User: How does a small helical binder grip a surface where greasy side chains lie among charged ones? It has to cover the first kind without stranding the second away from water. My target is the ribosomal silencing factor RsfS from Bacillota.

Target: MTQVHNNLPEWVAEAASDKKARDIVIMDMQGISMVTDYFVICSANSTTQVQAIAEHMEEKMRERGIKTYHREGYREARWILIDFGTCIAHIFVEEDRRFYNLERLWNDAAQRVYEA

Starting binder: MKEYFDILNHLEKYNLKQLEKFYKDGKKEYKATQKELKENSADDREYKLEIMMLQIFMFIIKEAIKELKKKLKSKGNQ

Computed backbone of the complex, before any changes:
């Protein structure tokens, strides 16, 4: 396991796990993305659960003094994007996760499954 | 940013001509935003985030176009 210099993706993934997110993946975007160092991608069974995960992520990061730079998609909650700076979270309804397939768009990024 | 999410959340409502226009407009905006990033020395995070979102947008629209073309081809071969 490679040593992580930034605990932010683990904290975001933990918040997702607290709210029963499924298939939580951390993608290492360093050297690939110009905007961030990590993606955390996860899924949920309903738009209500997607919103609950997003709210919990923001709450847990706020407790740590971590600013939300940008948030999109909250109202429809089929895909919520939350920009925490060096980590961007993507929360999908399960069905849409397979179609959007962000892992394939950046398939050269190292990926690992988060297990609480 | 919001406009891309609105389109992506409602893909089933668009025909092939509309999806192809979204793809062309997205590609045009992607190139324009890349140029602005290179020429702007101020806070460049917004341009970088826009580029990321346009990459995602174009990727998903292209997949939607592929799927719709398959559906139309199958229907036309009946």
């Amino acid at each position: 396991m490679t040593q992580v210099h930034n605990n932010l993706p683990e904290w975001v993934a933990e918040a997702a796990s607290d709210k029963k997110a499924r298939d939580i993946v951390i993608m290492d975007m360093q050297g690939i993305s110009m905007v961030t160092d990590y993606f955390v991608i996860c899924s949920a069974n309903s738009t209500t659960q997607v919103q609950a995960i997003a709210e919990h992520m923001e709450e847990k990061m706020r407790e740590r003094g971590i600013k939300t730079y940008h948030r999109e998609g909250y109202r429809e909650a089929r895909w919520i994007l939350i920009d925490f700076g060096t980590c961007i979270a993507h929360i999908f309804v399960e069905e849409d996760r397979r179609f959007y397939n962000l892992e394939r768009l950046w398939n050269d990024a190292a990926q690992r499954v988060y297990e609480a | 940013m919001k406009e891309y999410f609105d389109i992506l959340n409602h893909l089933e409502k668009y025909n092939l001509k509309q999806l192809e226009k979204f793809y062309k407009d997205g590609k045009k905006e992607y190139k324009a935003t890349q140029k602005e990033l290179k020429e702007n020395s101020a806070d460049d995070r917004e341009y970088k985030l826009e580029i990321m979102m346009l990459q995602i947008f174009m990727f998903i629209i292209k997949e939607a176009i592929k799927e719709l073309k398959k559906k139309l081809k199958s229907k036309g071969n009946q």

Model: This design uses mainly its first and third helices. They cover the target's strand residues W79 and L81, loop residues M34 and V35, and a helical stretch from F99 to W106, with the charges of E72, R78, D83 and R104 alongside. All structures and binding effects here are computed predictions, not measurements.

User: What does the first step, L11→F + K48→E + I51→L + Q55→D, do to the binder?

Model: In helix 1, L11 touches target F99. In helix 3, K48 and I51 meet the target's M34 loop, and Q55 meets its W106. The modelled interaction gets weaker. F11 and E48 keep their partners, but L51 loses steady contact and D55 only grazes the target. Looser packing may be responsible, though no single mutation can be blamed.

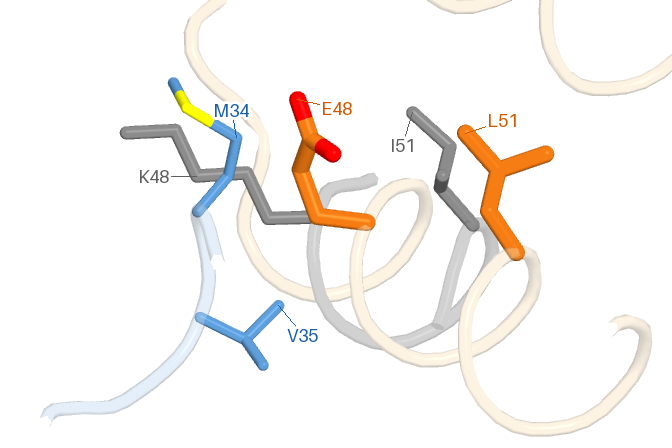
K48→E + I51→L beside target M34 and V35, with old side chains gray, new ones orange and target residues blue. These views use one predicted model apiece and draw its polar contacts as dashes; the text goes by what most predictions agree on, which may be fewer bonds.

User: What about I56→Q?

Model: I56, in helix 3, lies against target W79, L102 and W106. The mutation is predicted to strengthen binding, giving the best design so far. Q56 contacts target L102, L105 and W106 and hydrogen-bonds to W106, while binder I60 picks up target W79. Glutamine probably suits this greasy spot because its amide finds a partner.

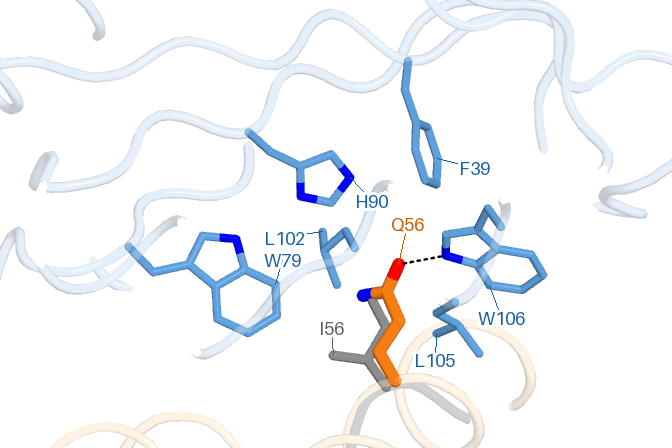
I56→Q among target F39, W79, H90, L102, L105 and W106.

User: And adding E12→Q + L37→M + R45→Q + F59→A?

Model: Binder E12 grazes target R78, L37 touches target M34, and F59 covers target R104 and L105. R45, in helix 3, forms a salt bridge with target D83 and hydrogen-bonds to the backbone of V35 and G85. This variant is far inferior by the score. Q45 retains only the V35 hydrogen bond, A59 reaches only L105, and Q12 and M37 have no steady partners. The missing salt bridge is one plausible cause among several.

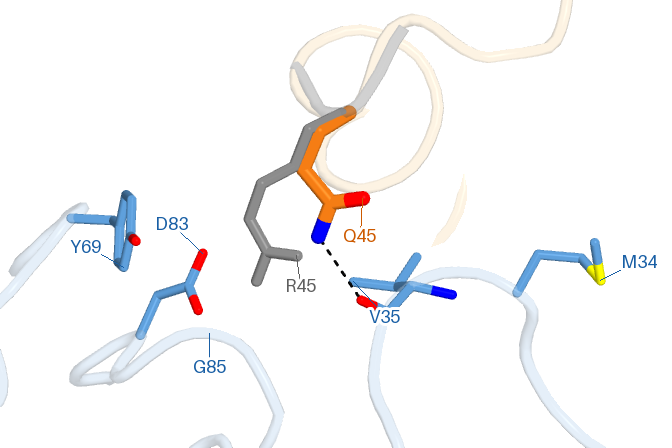
R45→Q near target M34, V35, Y69, D83 and G85.

User: What does R45→M do alone?

Model: Besides making those polar links, R45 rests against target V35, Y69 and G85. The calculation strongly disfavors methionine and cannot place the binder reliably. Methionine offers a long chain without arginine's charge or hydrogen-bond donors, which suggests that the polar tip matters.

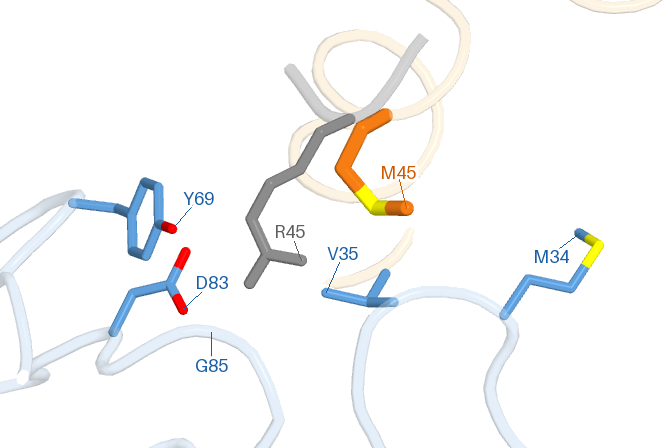
R45→M with target M34, V35, Y69, D83 and G85.

User: How about R45→K + M52→F + M53→R + F59→L?

Model: Along with R45 and F59, this replaces two helix 3 methionines: M52 on target V35, F39 and I88, and M53 on target W79 and L81. The result is expected to be a much weaker binder, with no dependable arrangement to inspect. Lysine may not reproduce arginine's hydrogen bonds, and the larger residues may crowd the target's strands.

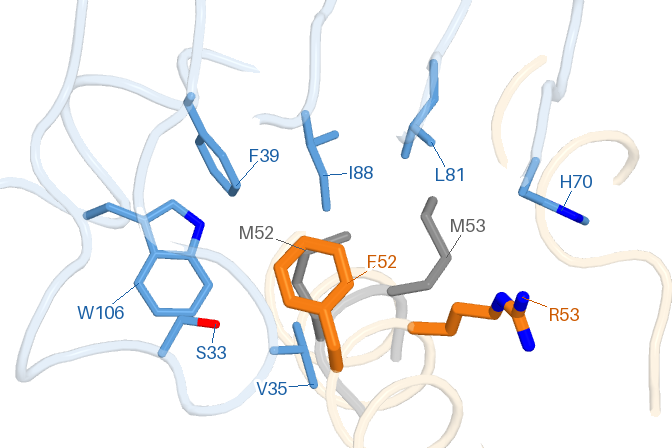
M52→F + M53→R amid target V35, F39, H70, L81, I88 and W106.

User: What happens with L49→M?

Model: L49, in helix 3, touches target V35 and H70. Predicted binding is about the same, so leucine stays. Methionine keeps target V35 and reaches L81 and I88 in place of H70, apparently an even trade.

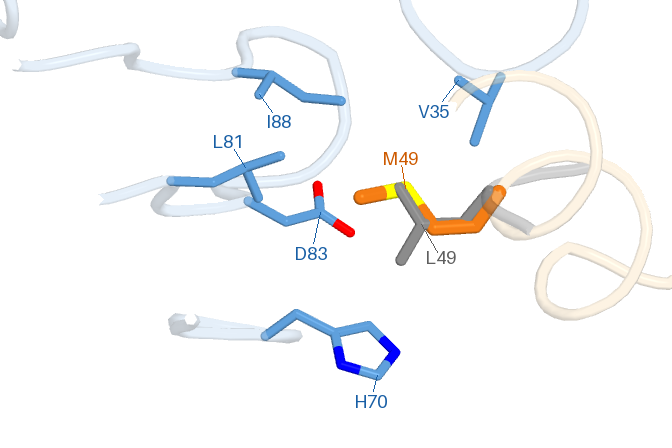
L49→M near target V35, H70, L81, D83 and I88.

User: And E12→L?

Model: E12, in helix 1, only brushes target R78. The mutation is predicted to weaken binding. Leucine finds no steady partner, and binder N9 loses its backbone hydrogen bond to R78. An acid may help position that arginine, though so faint a contact is thin evidence.

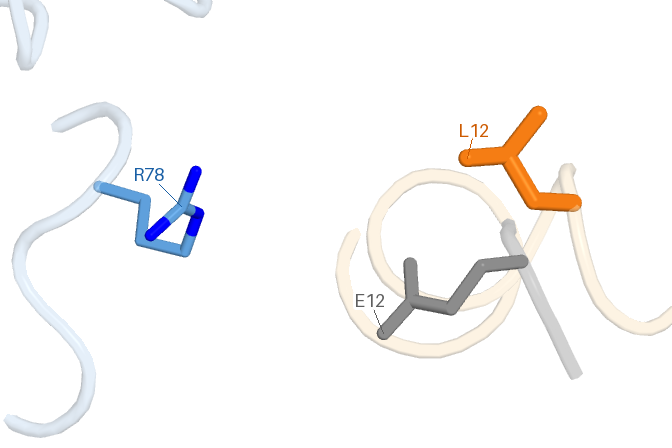
E12→L beside target R78.

User: What comes of L8→G?

Model: L8, in helix 1, leans on target W79, and its backbone hydrogen-bonds to target Y100. The modelled interaction gets much weaker. Glycine keeps the hydrogen bond but loses the W79 contact. Its flexibility may also destabilize the helix.

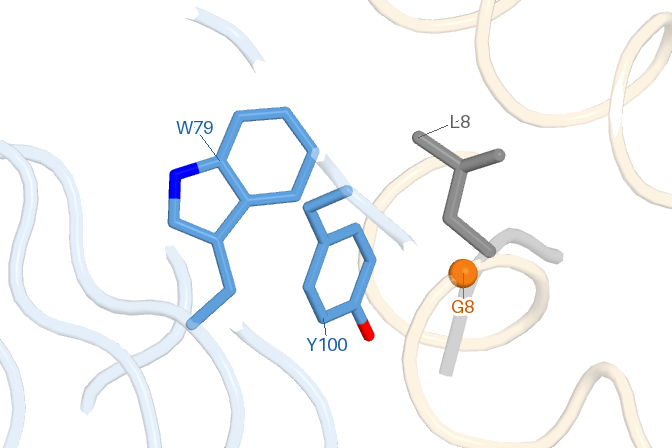
L8→G with target W79 and Y100.

User: Next door, what about N9→F?

Model: N9 touches target E76 and makes that backbone hydrogen bond to R78. The calculation favors phenylalanine, which joins Q56 in the best design so far. The backbone bond survives, and the ring spreads over target G73, E76, R78 and W79, probably burying more surface. Binder L8 loses its W79 contact here too, so that loss alone may not explain the glycine result.

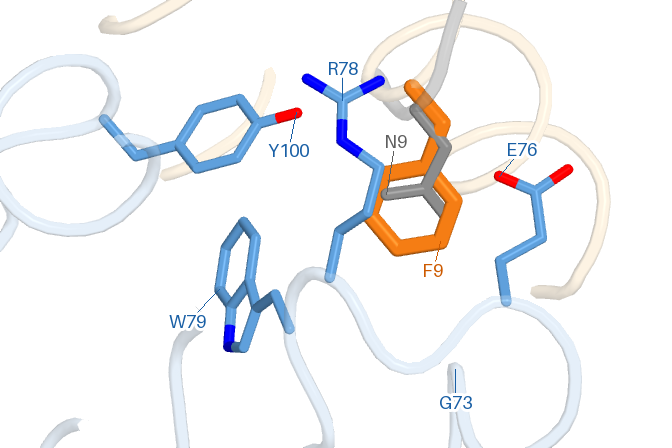
N9→F among target G73, E76, R78, W79 and Y100.

User: How does K2→R + F9→V + Q56→D + I60→D fare?

Model: K2, in the opening loop, skims target E72. F9 and Q56 hold the patches just described, and I60 sits against target W79 and Y100. The set is predicted to weaken binding greatly, and the binder's placement is uncertain. Burying two acids against hydrophobic residues is probably costly, as may be shrinking F9.

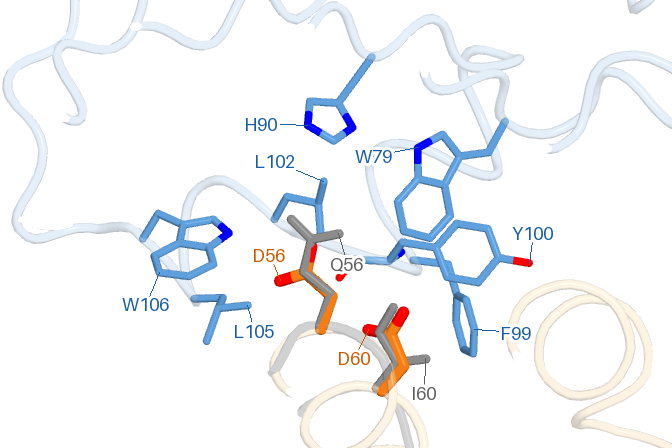
Q56→D + I60→D laid onto the earlier design's pose, near target W79, F99, Y100, L102, L105 and W106.

User: And M1→Y + F9→M + I60→T + E63→D?

Model: M1 hardly reaches target E72, F9 and I60 both touch target W79, and E63 forms a salt bridge with target R104. By the score, this is far inferior. Y1 gains a hydrogen bond to target H70 and D63 keeps the bridge, but M9 loses target G73 and E76, T60 loses W79, and binder Q56 lets go of target W106. Those losses plausibly outweigh the gains.

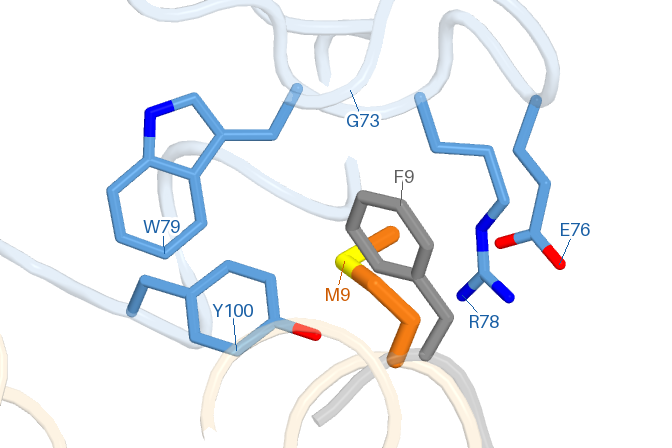
F9→M near target G73, E76, R78, W79 and Y100.

User: What does E3→K do?

Model: E3, in helix 1, has no lasting contact with the target. The modelled interaction is essentially unchanged, and the mutation is not kept. Lysine finds no partner either, so charge here seems unimportant.

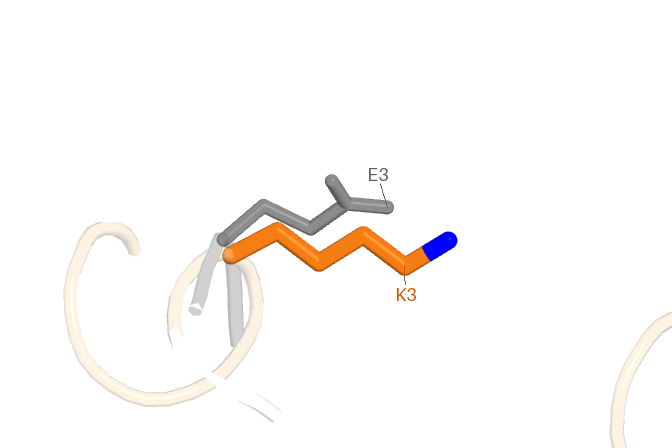
E3→K, with no target residue close enough to draw.

User: What about A42→G + L49→Y + A64→Q + L72→I?

Model: Of these, only L49 steadily touches the target, at V35 and H70. The variant is expected to be a stronger binder, and all four mutations enter the best design so far. Y49 lies against target H70, L81 and D83 and hydrogen-bonds to E72, while binder E46 gains a hydrogen bond to H70. Q64 brushes target F99, and G42 and I72 have no steady partners. Tyrosine's ring and hydroxyl offer a likely explanation, but no variant isolates it.

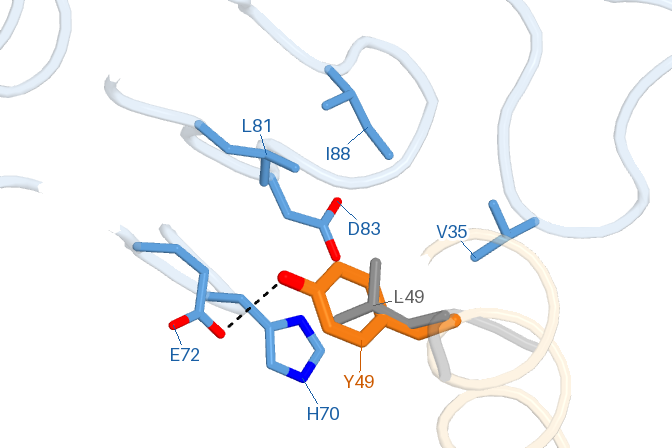
L49→Y among target V35, H70, E72, L81, D83 and I88.

User: And F59→W?

Model: F59, in helix 3, now covers target N101, R104 and L105. The calculation has no clear preference, so phenylalanine remains. Tryptophan meets the same residues, suggesting that its extra bulk finds little more to cover.

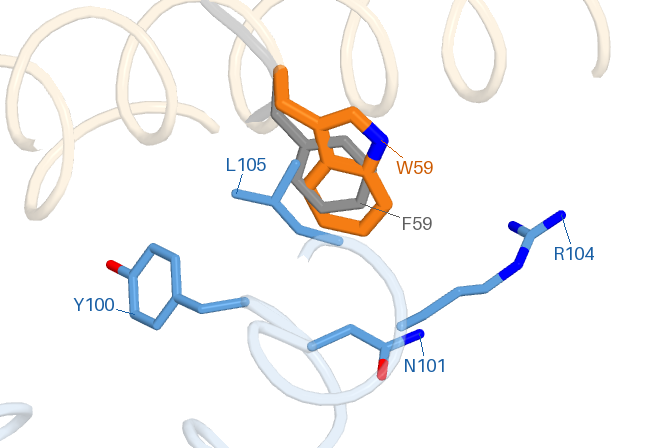
F59→W beside target Y100, N101, R104 and L105.

User: What follows from E63→K?

Model: E63, in helix 3, pairs with target R104. Predicted binding holds about level, and glutamate stays. Lysine gives up the salt bridge but hydrogen-bonds to the backbone of target R98 and F99 and rests on F99, which may compensate.

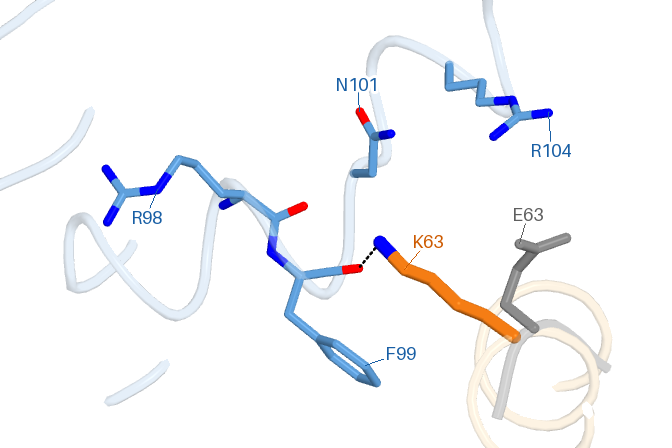
E63→K near target R98, F99, N101 and R104.

User: How about R45→K + K48→N + I51→V + F59→I?

Model: R45 bridges to target D83, K48 and I51 meet the target's M34 loop, and F59 covers its N101, R104 and L105. This combination is heavily disfavored by the calculation, leaving no trustworthy picture of its contacts. Every variant lacking R45 does similarly badly, which points to that loss, though the other mutations may contribute.

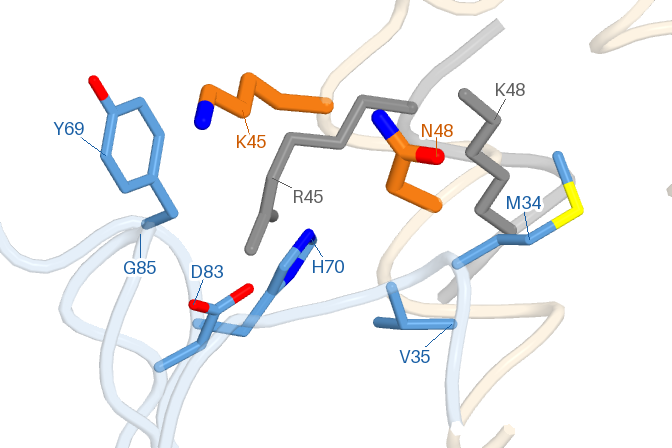
R45→K + K48→N with target M34, V35, Y69, H70, D83 and G85.

User: And M53→E?

Model: M53 now touches target L81. The variant is about equal by the score and is not kept. E53 sits near the like charge of target E72, and binder Y49 loses its hydrogen bond there. New contacts, from binder F5 to target L81 and from Y49 to target V35, may offset this.

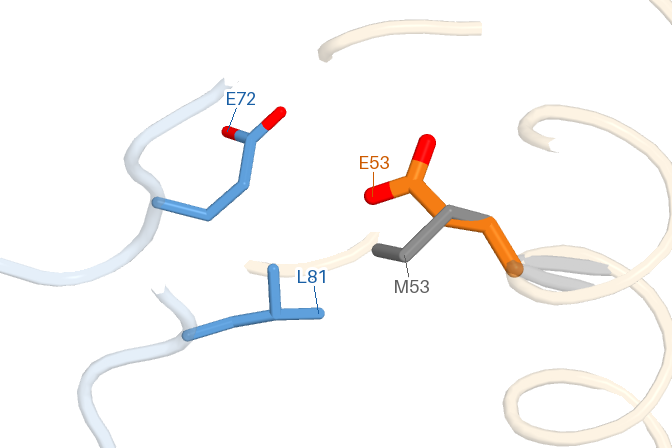
M53→E beside target E72 and L81.

User: Which design is best overall, and what does this target want?

Model: The best carries N9→F + A42→G + L49→Y + I56→Q + A64→Q + L72→I. It is expected to be a far stronger binder than the start, and its interface is confidently predicted.

Final binder: MKEYFDILFHLEKYNLKQLEKFYKDGKKEYKATQKELKENSGDDREYKYEIMMLQQFMFIIKEQIKELKKKIKSKGNQ

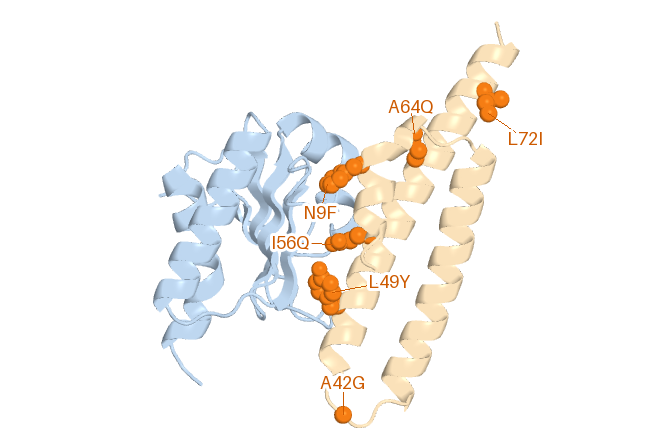
The final complex, with the target pale blue, the binder pale orange and side chains that differ from the start as orange spheres.

The predictions favor arginine at binder position 45, where it links target D83 to the backbone of V35 and G85. They also favor phenylalanine at 9 to cover the patch around target W79, and glutamine at 56 to hydrogen-bond with target W106. Tyrosine at 49 appears to suit target H70 and E72, although its evidence comes from a combined step.

Around these, the favored design keeps leucine at 8, glutamate at 12, and hydrophobic side chains at 52, 59 and 60. There is some latitude, since lysine at 3 or 63, glutamate at 53 and tryptophan at 59 each leave predicted binding about level.

The calculations argue against replacing R45, putting glycine at 8 or leucine at 12 and, less certainly, placing acids at 56 and 60. Overall, they favor covering the target's greasy patches while giving polar groups in the interface a partner.